Fitting a nanobody to a bacterial HEPN AbiU2-like domain-containing protein

This largely helical site mixes acidic and amide side chains with exposed hydrophobic ones. A binder has to cover the greasy patches without depriving neighbouring polar groups of hydrogen-bond partners. Every structure and binding outcome described here is computed rather than measured.

Target sequence: MDMDFSTKEAVEKYLPLMHELAIRIELVAQAFDGRLNLSPPYAREYAYFQFRRICELIALGCLQLHGDLPDAQTKTSRKEWNAEKIMKLLHRNHPHSFPQSSVRIKTADGWNIQGNSKPNALTLNEFKTLYAECSHVLHRGTISTVESSRDFTQSDYQKAVDWQSKIVDLMNEHLILRSNGRGMYMISMRTESGYPECSIVDIVNPGGLQVQTINLYVGDNIIHSYVANNKL

Starting nanobody: EVQLLESGGGLVQPGGSLRLSCAASGRYFSAFYMAWFRQAPGKERELVSEISVLDLTYYADSVKGRFTISRDNSKNTLYLQMNSLKPEDTAVYYCNAVLNINGGAEHYWGQGTLVTVSS

In silico complex, binder last:
């Protein structure tokens, strides 16, 4: 349907989104380990701000990689910012459009790839719940809402930590299936370069696989500043 | 509550290898910033290596190129692969996890595992 769609160009637009996503995941970790010097209510709010951005990055990334779907190239879809609406649009034409956690298992001959590899990985249903919860947590509300609000609890904070673990389990290593058996994308958020990498796996007749690997580079091409681990 | 249990220590000759493991309890493992520390007799505890939630690693200069930290979130386990061991690597090795579960930054420690490198 999309006569000018290129998997390479889609991945080149996906990788900067994944680089930003990795930075935001690490910033949440810094909020949770005390390096940002935020008290627990504010560390939690900070995490939910990042979770909203992370959900948006996931959805926009999927829109880029699934740009060969009929609904993905319309003016309406290109202007859509709501992460849940984006994923609903993609799911309509491709039920397996959401990322799957993956693992690479070293063998004598190379690597085996397993999708849906981590049972704690964020699911599409949990993604929708999280995205809605981000709006609820970040909204200050009316005076009536403020006056009736319950106190912050330790379990509210622990829920945010749980969301972080699910996001990490989903995204650190993941794959995205292409529609109609065309192949998949395989993503690692950290490589030896310190930047994300995506491999395009195409299914080629007769029964072969063709793999093209694309990396984010620092050099003549303008690249995002890499935020190093601001640890301890 | 998070509990950490180290294993894999032992006696090894110089130039040998050991792999340490740290099994963690709890469902928050993927959210932890994790590290290995060591303490030689009569010395202060020192950082050996650390790993972020997305596997960004750091190594003390004394172990760079010889030690490799890794984690397997599906097994709730942190690892330290130690190669080309030297007598100065002799120490009790401790697993450490940092996470603010209860409203303050908390360090969780294992009991330690002894590594002895001698002829």
């Amino acid at each position: 349907m999309d006569m000018d769609f290129s998997t390479k160009e889609a991945v080149e637009k996906y990788l900067p989104l994944m680089h930003e996503l990795a930075i935001r995941i690490e910033l949440v970790a810094q909020a949770f380990d005390g390096r940002l010097n935020l008290s627990p209510p504010y560390a939690r709010e900070y995490a939910y701000f990042q979770f909203r951005r992370i959900c948006e990055l996931i959805a926009l990334g999927c829109l880029q990689l699934h740009g060969d779907l009929p609904d993905a190239q319309t003016k309406t879809s290109r202007k859509e910012w709501n992460a849940e609406k984006i994923m609903k649009l993609l799911h309509r034409n491709h039920p397996h459009s959401f990322p799957q956690s993956s693992v690479r298992i070293k063998t004598a001959d190379g690597w085996n790839i397993q999708g849906n590899s981590k049972p704690n990985a964020l699911t599409l249903n949990e993604f929708k719940t999280l995205y809605a919860e981000c709006s609820h947590v970040l909204h200050r509300g009316t005076i009536s809402t403020v006056e009736s609000s319950r106190d912050f609890t330790q379990s509210d904070y622990q829920k945010a930590v749980d969301w972080q673990s699910k996001i990490v389990d989903l995204m650190n290593e993941h794959l995205i299936l292409r529609s109609n058996g065309r192949g998949m994308y395989m993503i690692s958020m950290r490589t030896e370069s310190g930047y994300p990498e995506c491999s395009i796996v195409d299914i080629v007749n007769p029964g072969g696989l063709q793999v093209q690997t694309i990396n984010l580079y620092v050099g003549d091409n303008i690249i995002h500043s890499y935020v190093a681990n601001n640890k301890l | 509550e998070v509990q950490l249990l180290e294993s894999g220590g032992g006696l090894v000759q110089p130039g040998g290898s050991l792999r340490l493991s740290c099994a963690a309890s709890g469902r928050y493992f993927s959210a932890f910033y994790m590290a290995w520390f060591r303490q030689a007799p009569g010395k202060e505890r020192e950082l050996v290596s650390e790993i972020s939630v997305l596997d960004l690693t750091y190594y003390a200069d004394s172990v760079k190129g010889r030690f490799t930290i890794s984690r397997d979130n599906s097994k709730n386990t942190l690892y330290l692969q130690m190669n080309s061991l030297k007598p100065e690597d002799t120490a009790v090795y401790y697993c450490n996890a940092v996470l603010n579960i209860n409203g303050g930054a908390e360090h969780y420690w294992g009991q330690g595992t002894l590594v002895t490198v001698s002829s």

Numbering is sequential along each chain, not by an antibody scheme. Each round alters the working design, the best nanobody so far.

Round 1. If the starting design acquires D55G/N102E, which way does binding move?

Result: Downward, by prediction, so both changes are dropped. In CDR2, Gly55 loses the aspartate's hydrogen bond to target Asn172. In CDR3, Glu102 only grazes target Pro40 and Gln154, whereas asparagine hydrogen-bonds to Gln154. Their separate costs are unknown.

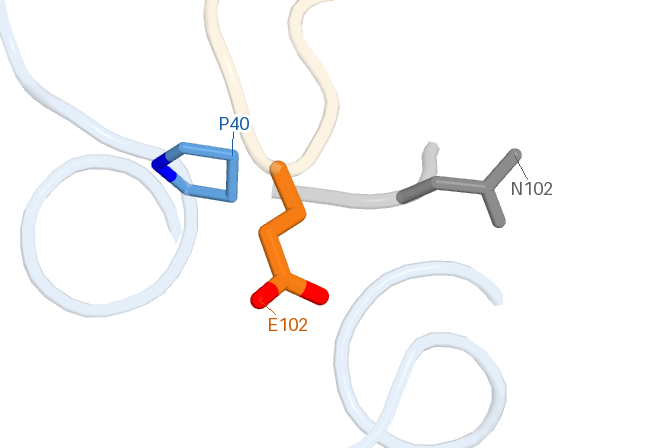
N102E near target Pro40, with the old binder laid onto the new pose (old side chain gray, new orange, target blue). The close-ups each come from a single predicted structure, whose polar contacts are dashed; only those that persist from model to model count as bonds in the text.

Round 2. What is the verdict on D55S/G103R: tighter, looser or the same?

Result: Predicted tighter, and both changes are kept. Ser55 also gives up the bond to target Asn172, so that bond appears dispensable. Arg103 in CDR3 finds no lasting partner. Elsewhere, binder Tyr33 gains a hydrogen bond to target Glu26, but the changed residues' own contacts do not explain the improvement.

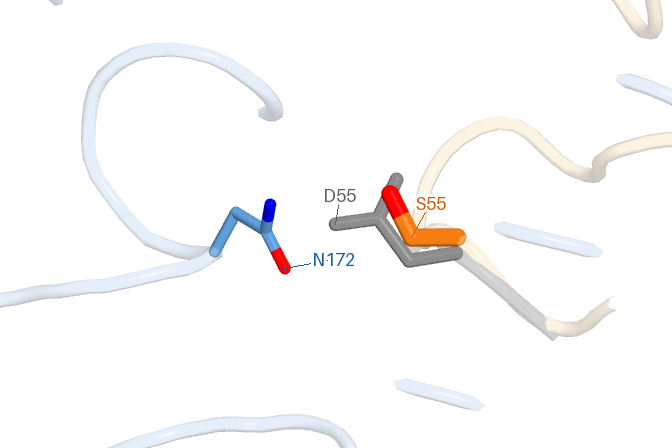
D55S beside target Asn172.

Round 3. My budget covers only variants that improve binding. Does Y28N/V53N qualify?

Result: It doesn't; predicted binding falls sharply, and the variant cannot be placed reliably. In the working design, Tyr28 in CDR1 rests on target Gln158 and Val161, and Val53 in CDR2 on target Ala29 and Val168. Polar asparagines probably suit these mostly nonpolar partners poorly.

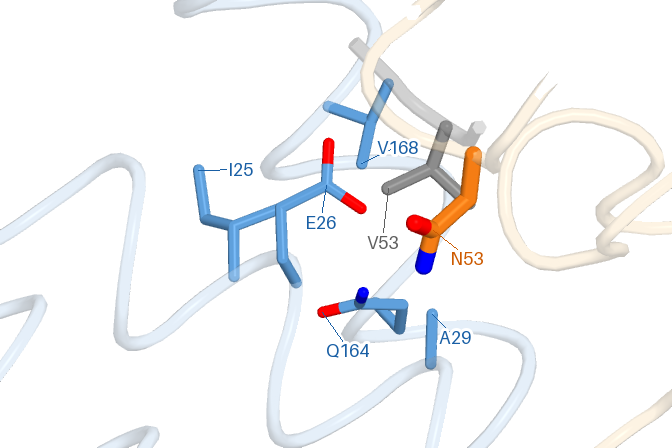
V53N laid onto the earlier design's pose, near target Ile25, Ala29 and Val168.

Round 4. Does binding survive Y28I/Y33T intact?

Result: No, it is predicted to weaken, and the pair is discarded. Ile28 still touches target Val161 but not Gln158, and neighbouring binder Arg27 loses its salt bridge to target Asp162. Thr33 in CDR1 lacks the tyrosine's hydrogen bonds to target Glu26 and Gln30. Either shortening could contribute in this setting.

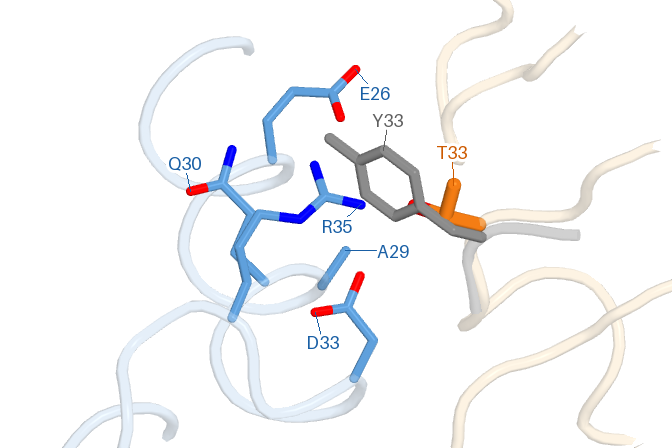
Y33T among target Glu26, Ala29, Gln30, Asp33 and Arg35.

Round 5. Where does S52W/L54I/A105G land relative to the working design?

Result: Far below it in the prediction, with no trustworthy binding arrangement, so nothing is kept. Beforehand, Ser52 in CDR2 hydrogen-bonds to target Glu26, binder Leu54 lies against target Ala22, Ile25, Glu26 and Asn172, and Ala105 in CDR3 hardly reaches the surface. Tryptophan's bulk or isoleucine's branching may spoil the CDR2 fit.

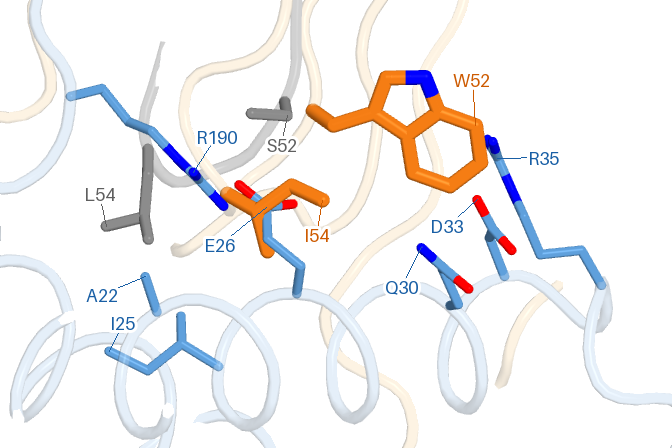
L54I and S52W laid onto the earlier design's pose, near target Ala22, Ile25 and Glu26.

Round 6. Suppose the working design takes on A31S/Y33Q. Which way does binding move?

Result: Steeply downward, the model suggests, and the working design stands. These CDR1 changes replace the alanine resting on target Gln164 and Ser165 and the ring covering target Ala29, Gln30 and Arg35. Lost nonpolar packing may matter, but the variant's placement is too uncertain to tell.

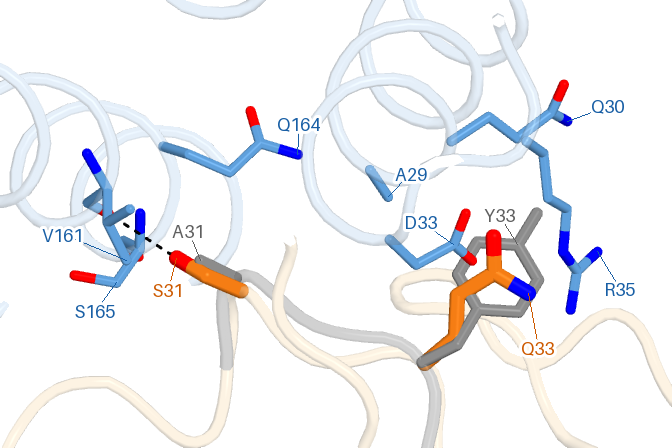
Y33Q and A31S with target Gln30, Arg35, Gln164 and Ser165.

Round 7. Is binding tighter, looser or the same with Y33T/S55G/N100L?

Result: Tighter, as modelled, and all three changes carry forward. Leu100 in CDR3 keeps the backbone hydrogen bond to target Phe32, and trades asparagine's bonds to the backbone of target Ala31 and Leu38 for packing against Ala43 and Tyr157. Leucine plausibly suits this hydrophobic patch.

Binder Thr33 now hydrogen-bonds to target Asp33, while binder Gly55 just brushes the surface. Both appear in earlier losing variants, which points toward Leu100 without isolating it.

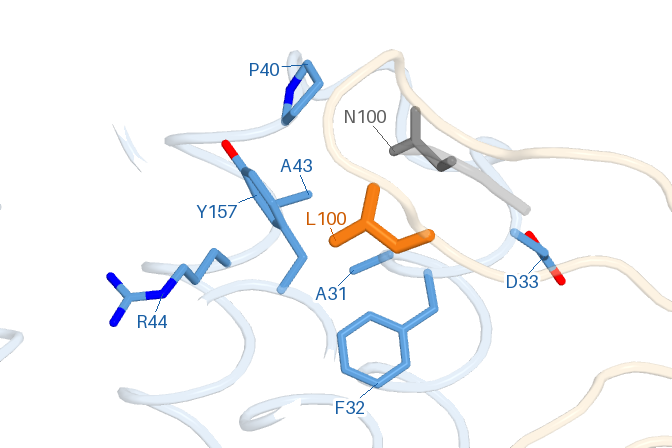
N100L among target Phe32, Pro40, Ala43 and Tyr157.

Round 8. If I can afford only improvements, does Y28H/E50D/V53G qualify?

Result: It doesn't; computed binding goes down, although His28 adds hydrogen bonds to target Gln158 and Asp162. The shorter Asp50 in CDR2 loses the salt bridge to target Arg35, and Gly53 has no side chain to cover target Ala29 and Val168. These losses may outweigh the new bonds.

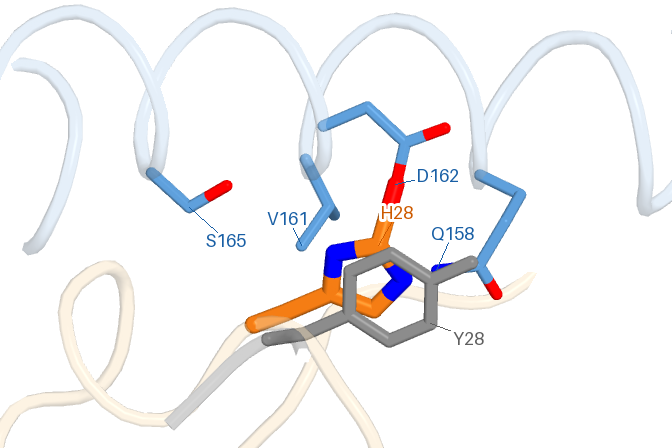
Y28H beside target Gln158, Val161 and Asp162.

Round 9. Does binding come through S30L/A31N/G104P intact?

Result: No, it weakens greatly in the prediction, and the changes are dropped. Leu30 in CDR1 cannot make serine's hydrogen bond to target Asp169. Asn31 gains bonds to target Val161 and Gln164 but leaves Ser165, and Pro104 in CDR3 makes no lasting contact. Binder Thr33 and Leu54 also lose hydrogen bonds, suggesting a wider shift.

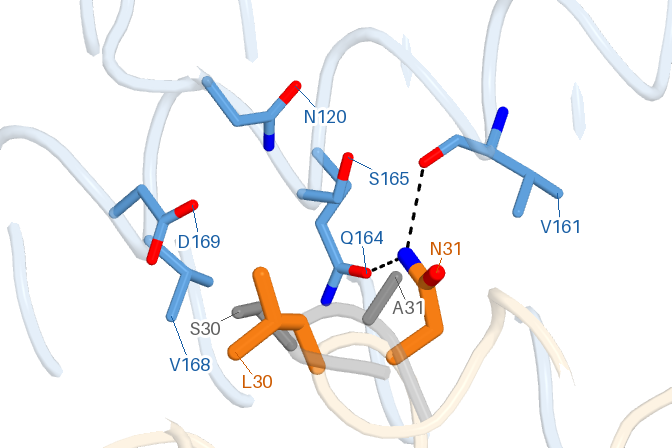
S30L and A31N with target Val161, Gln164, Ser165 and Asp169.

Round 10. Where does S52G/L54Y stand against the working design?

Result: Far below it, as computed, so it is set aside. Gly52 removes the hydroxyl that bonds to target Glu26. Tyr54 reaches target Val168 and Met189 but stops packing against Glu26, though its backbone bond remains. The extra reach may not repay leaving that carboxylate less well partnered.

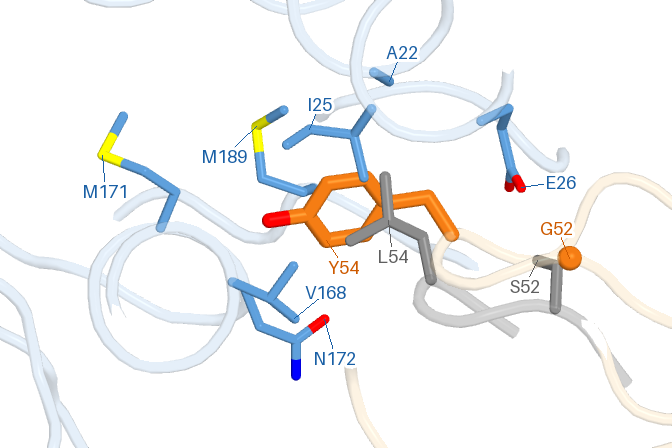
L54Y and S52G with target Ile25, Glu26, Val168 and Met189.

Round 11. With M34L/I101V added, which direction would binding take?

Result: Upward, by prediction, and both changes join the working design. Position 34 in CDR1 has no consistent target contact with either side chain, and Val101 in CDR3 leans on target Gln154 just as isoleucine does. The contacts leave this gain unexplained.

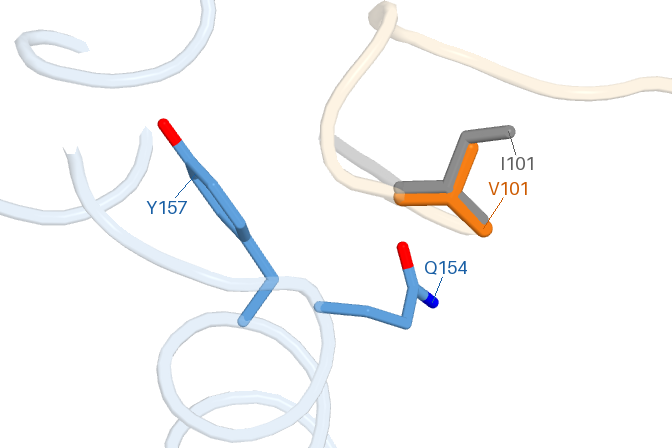
I101V beside target Gln154 and Tyr157.

Round 12. What is the call on Y28Q/L100Y: tighter, looser or the same?

Result: Predicted much looser, so neither is kept. Gln28 retains the tyrosine's packing partners and adds hydrogen bonds to target Gln158 and Asp162. Tyr100 bonds to the backbone of target Pro40 but loses the backbone pairing with target Phe32. Its larger ring may displace CDR3, although losing the ring at binder position 28 could also matter.

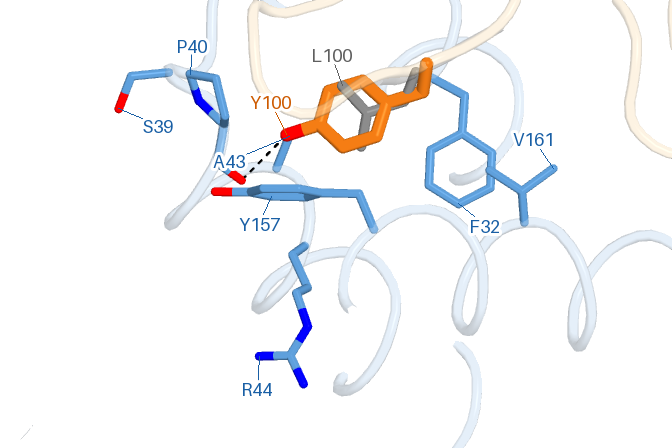
L100Y among target Phe32, Pro40, Ala43 and Tyr157.

Round 13. On a budget reserved for better binders, does R27Q/G104R qualify?

Result: It doesn't; expected binding drops steeply. Neutral Gln27 forfeits the salt bridge to target Asp162, while Arg104, like glycine, only skims target Pro40. The lost charge pair is a likely cause, but packing also thins along CDR3.

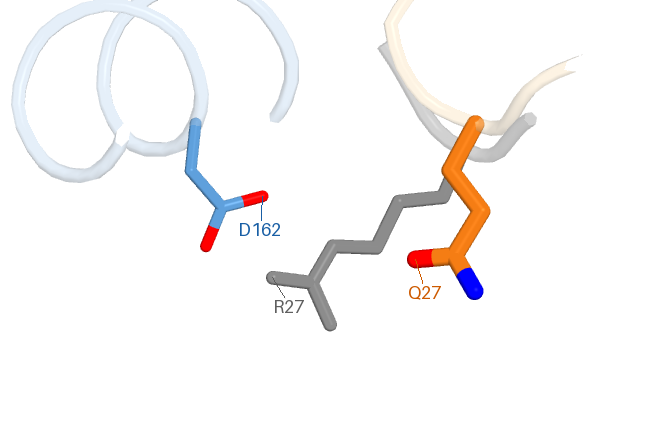
R27Q beside target Asp162.

Round 14. Does binding hold up under V53F/N102T?

Result: No, it is predicted to weaken severely, with no dependable placement, and the pair is rejected. Phenylalanine may be too large for valine's place against target Ala29 and Val168. Threonine also replaces an asparagine that lies against target Gln154 and Tyr157, so the cause remains open.

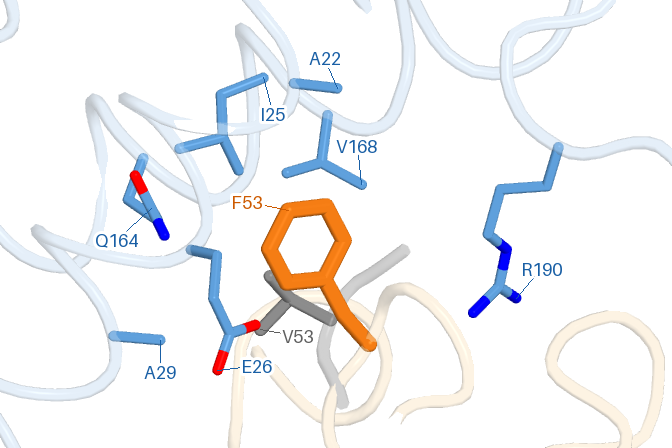
V53F among target Ile25, Ala29 and Val168.

Round 15. Where does A31I/S52K land beside the working design?

Result: Far below it in the model, and it is not adopted. Ile31 keeps alanine's partners, but adjacent binder Ser30 loses its packing against target Ser165 and Val168. Lys52 gives up the hydrogen bond to target Glu26 and brings positive charge near target Arg35. Crowding and repulsion are both plausible.

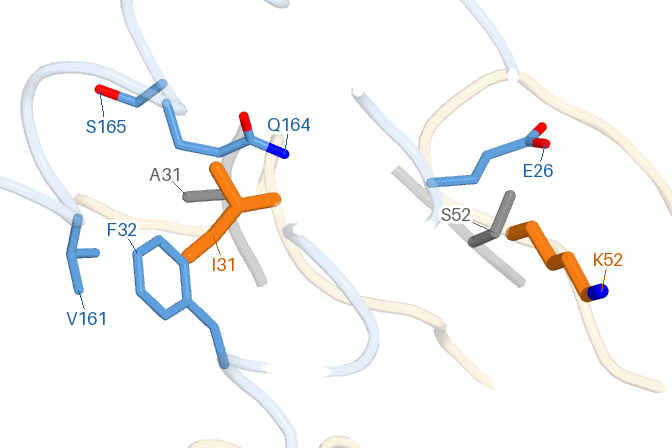
A31I and S52K with target Glu26, Gln164 and Ser165.

The best design overall comes from round 11. It carries Y33T/M34L/D55G/N100L/I101V/G103R and is predicted to bind far better than the start, with a confidently modelled interface.

Final nanobody: EVQLLESGGGLVQPGGSLRLSCAASGRYFSAFTLAWFRQAPGKERELVSEISVLGLTYYADSVKGRFTISRDNSKNTLYLQMNSLKPEDTAVYYCNAVLLVNRGAEHYWGQGTLVTVSS

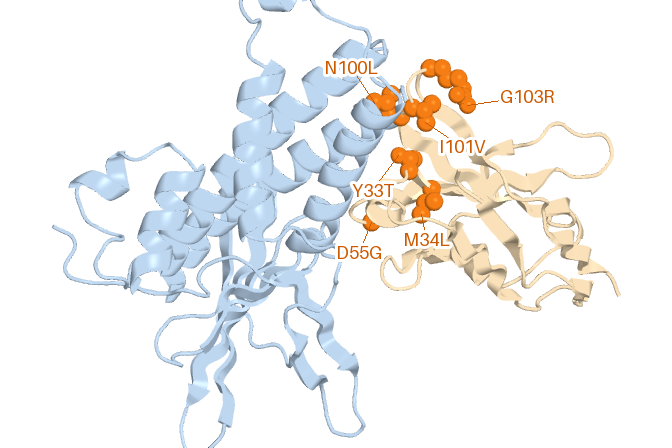
The whole final complex, target pale blue and binder pale orange, with side chains that differ from the start as orange spheres.

What does this target want from a binder? In CDR1, the predictions favor positive Arg27 opposite target Asp162, aromatic Tyr28 over target Gln158 and Val161, and small residues at 30 and 31, with Ser30 bonding to target Asp169. In CDR2, they favor Glu50 reaching target Arg35, a small hydroxyl at 52 for target Glu26, and aliphatic Val53 and Leu54 against the helices. In CDR3, they favor Leu100 on the patch formed by target Phe32, Ala43 and Tyr157, with its backbone bond preserved.

The predictions disfavor variants that neutralize binder position 27, enlarge 30 or 31, replace Ser52, shrink Val53 or make it polar, or put aromatic rings at 53, 54 or 100. Added hydrogen bonds do not by themselves signal a gain. Because every round combines changes, each preference for a single position remains an inference.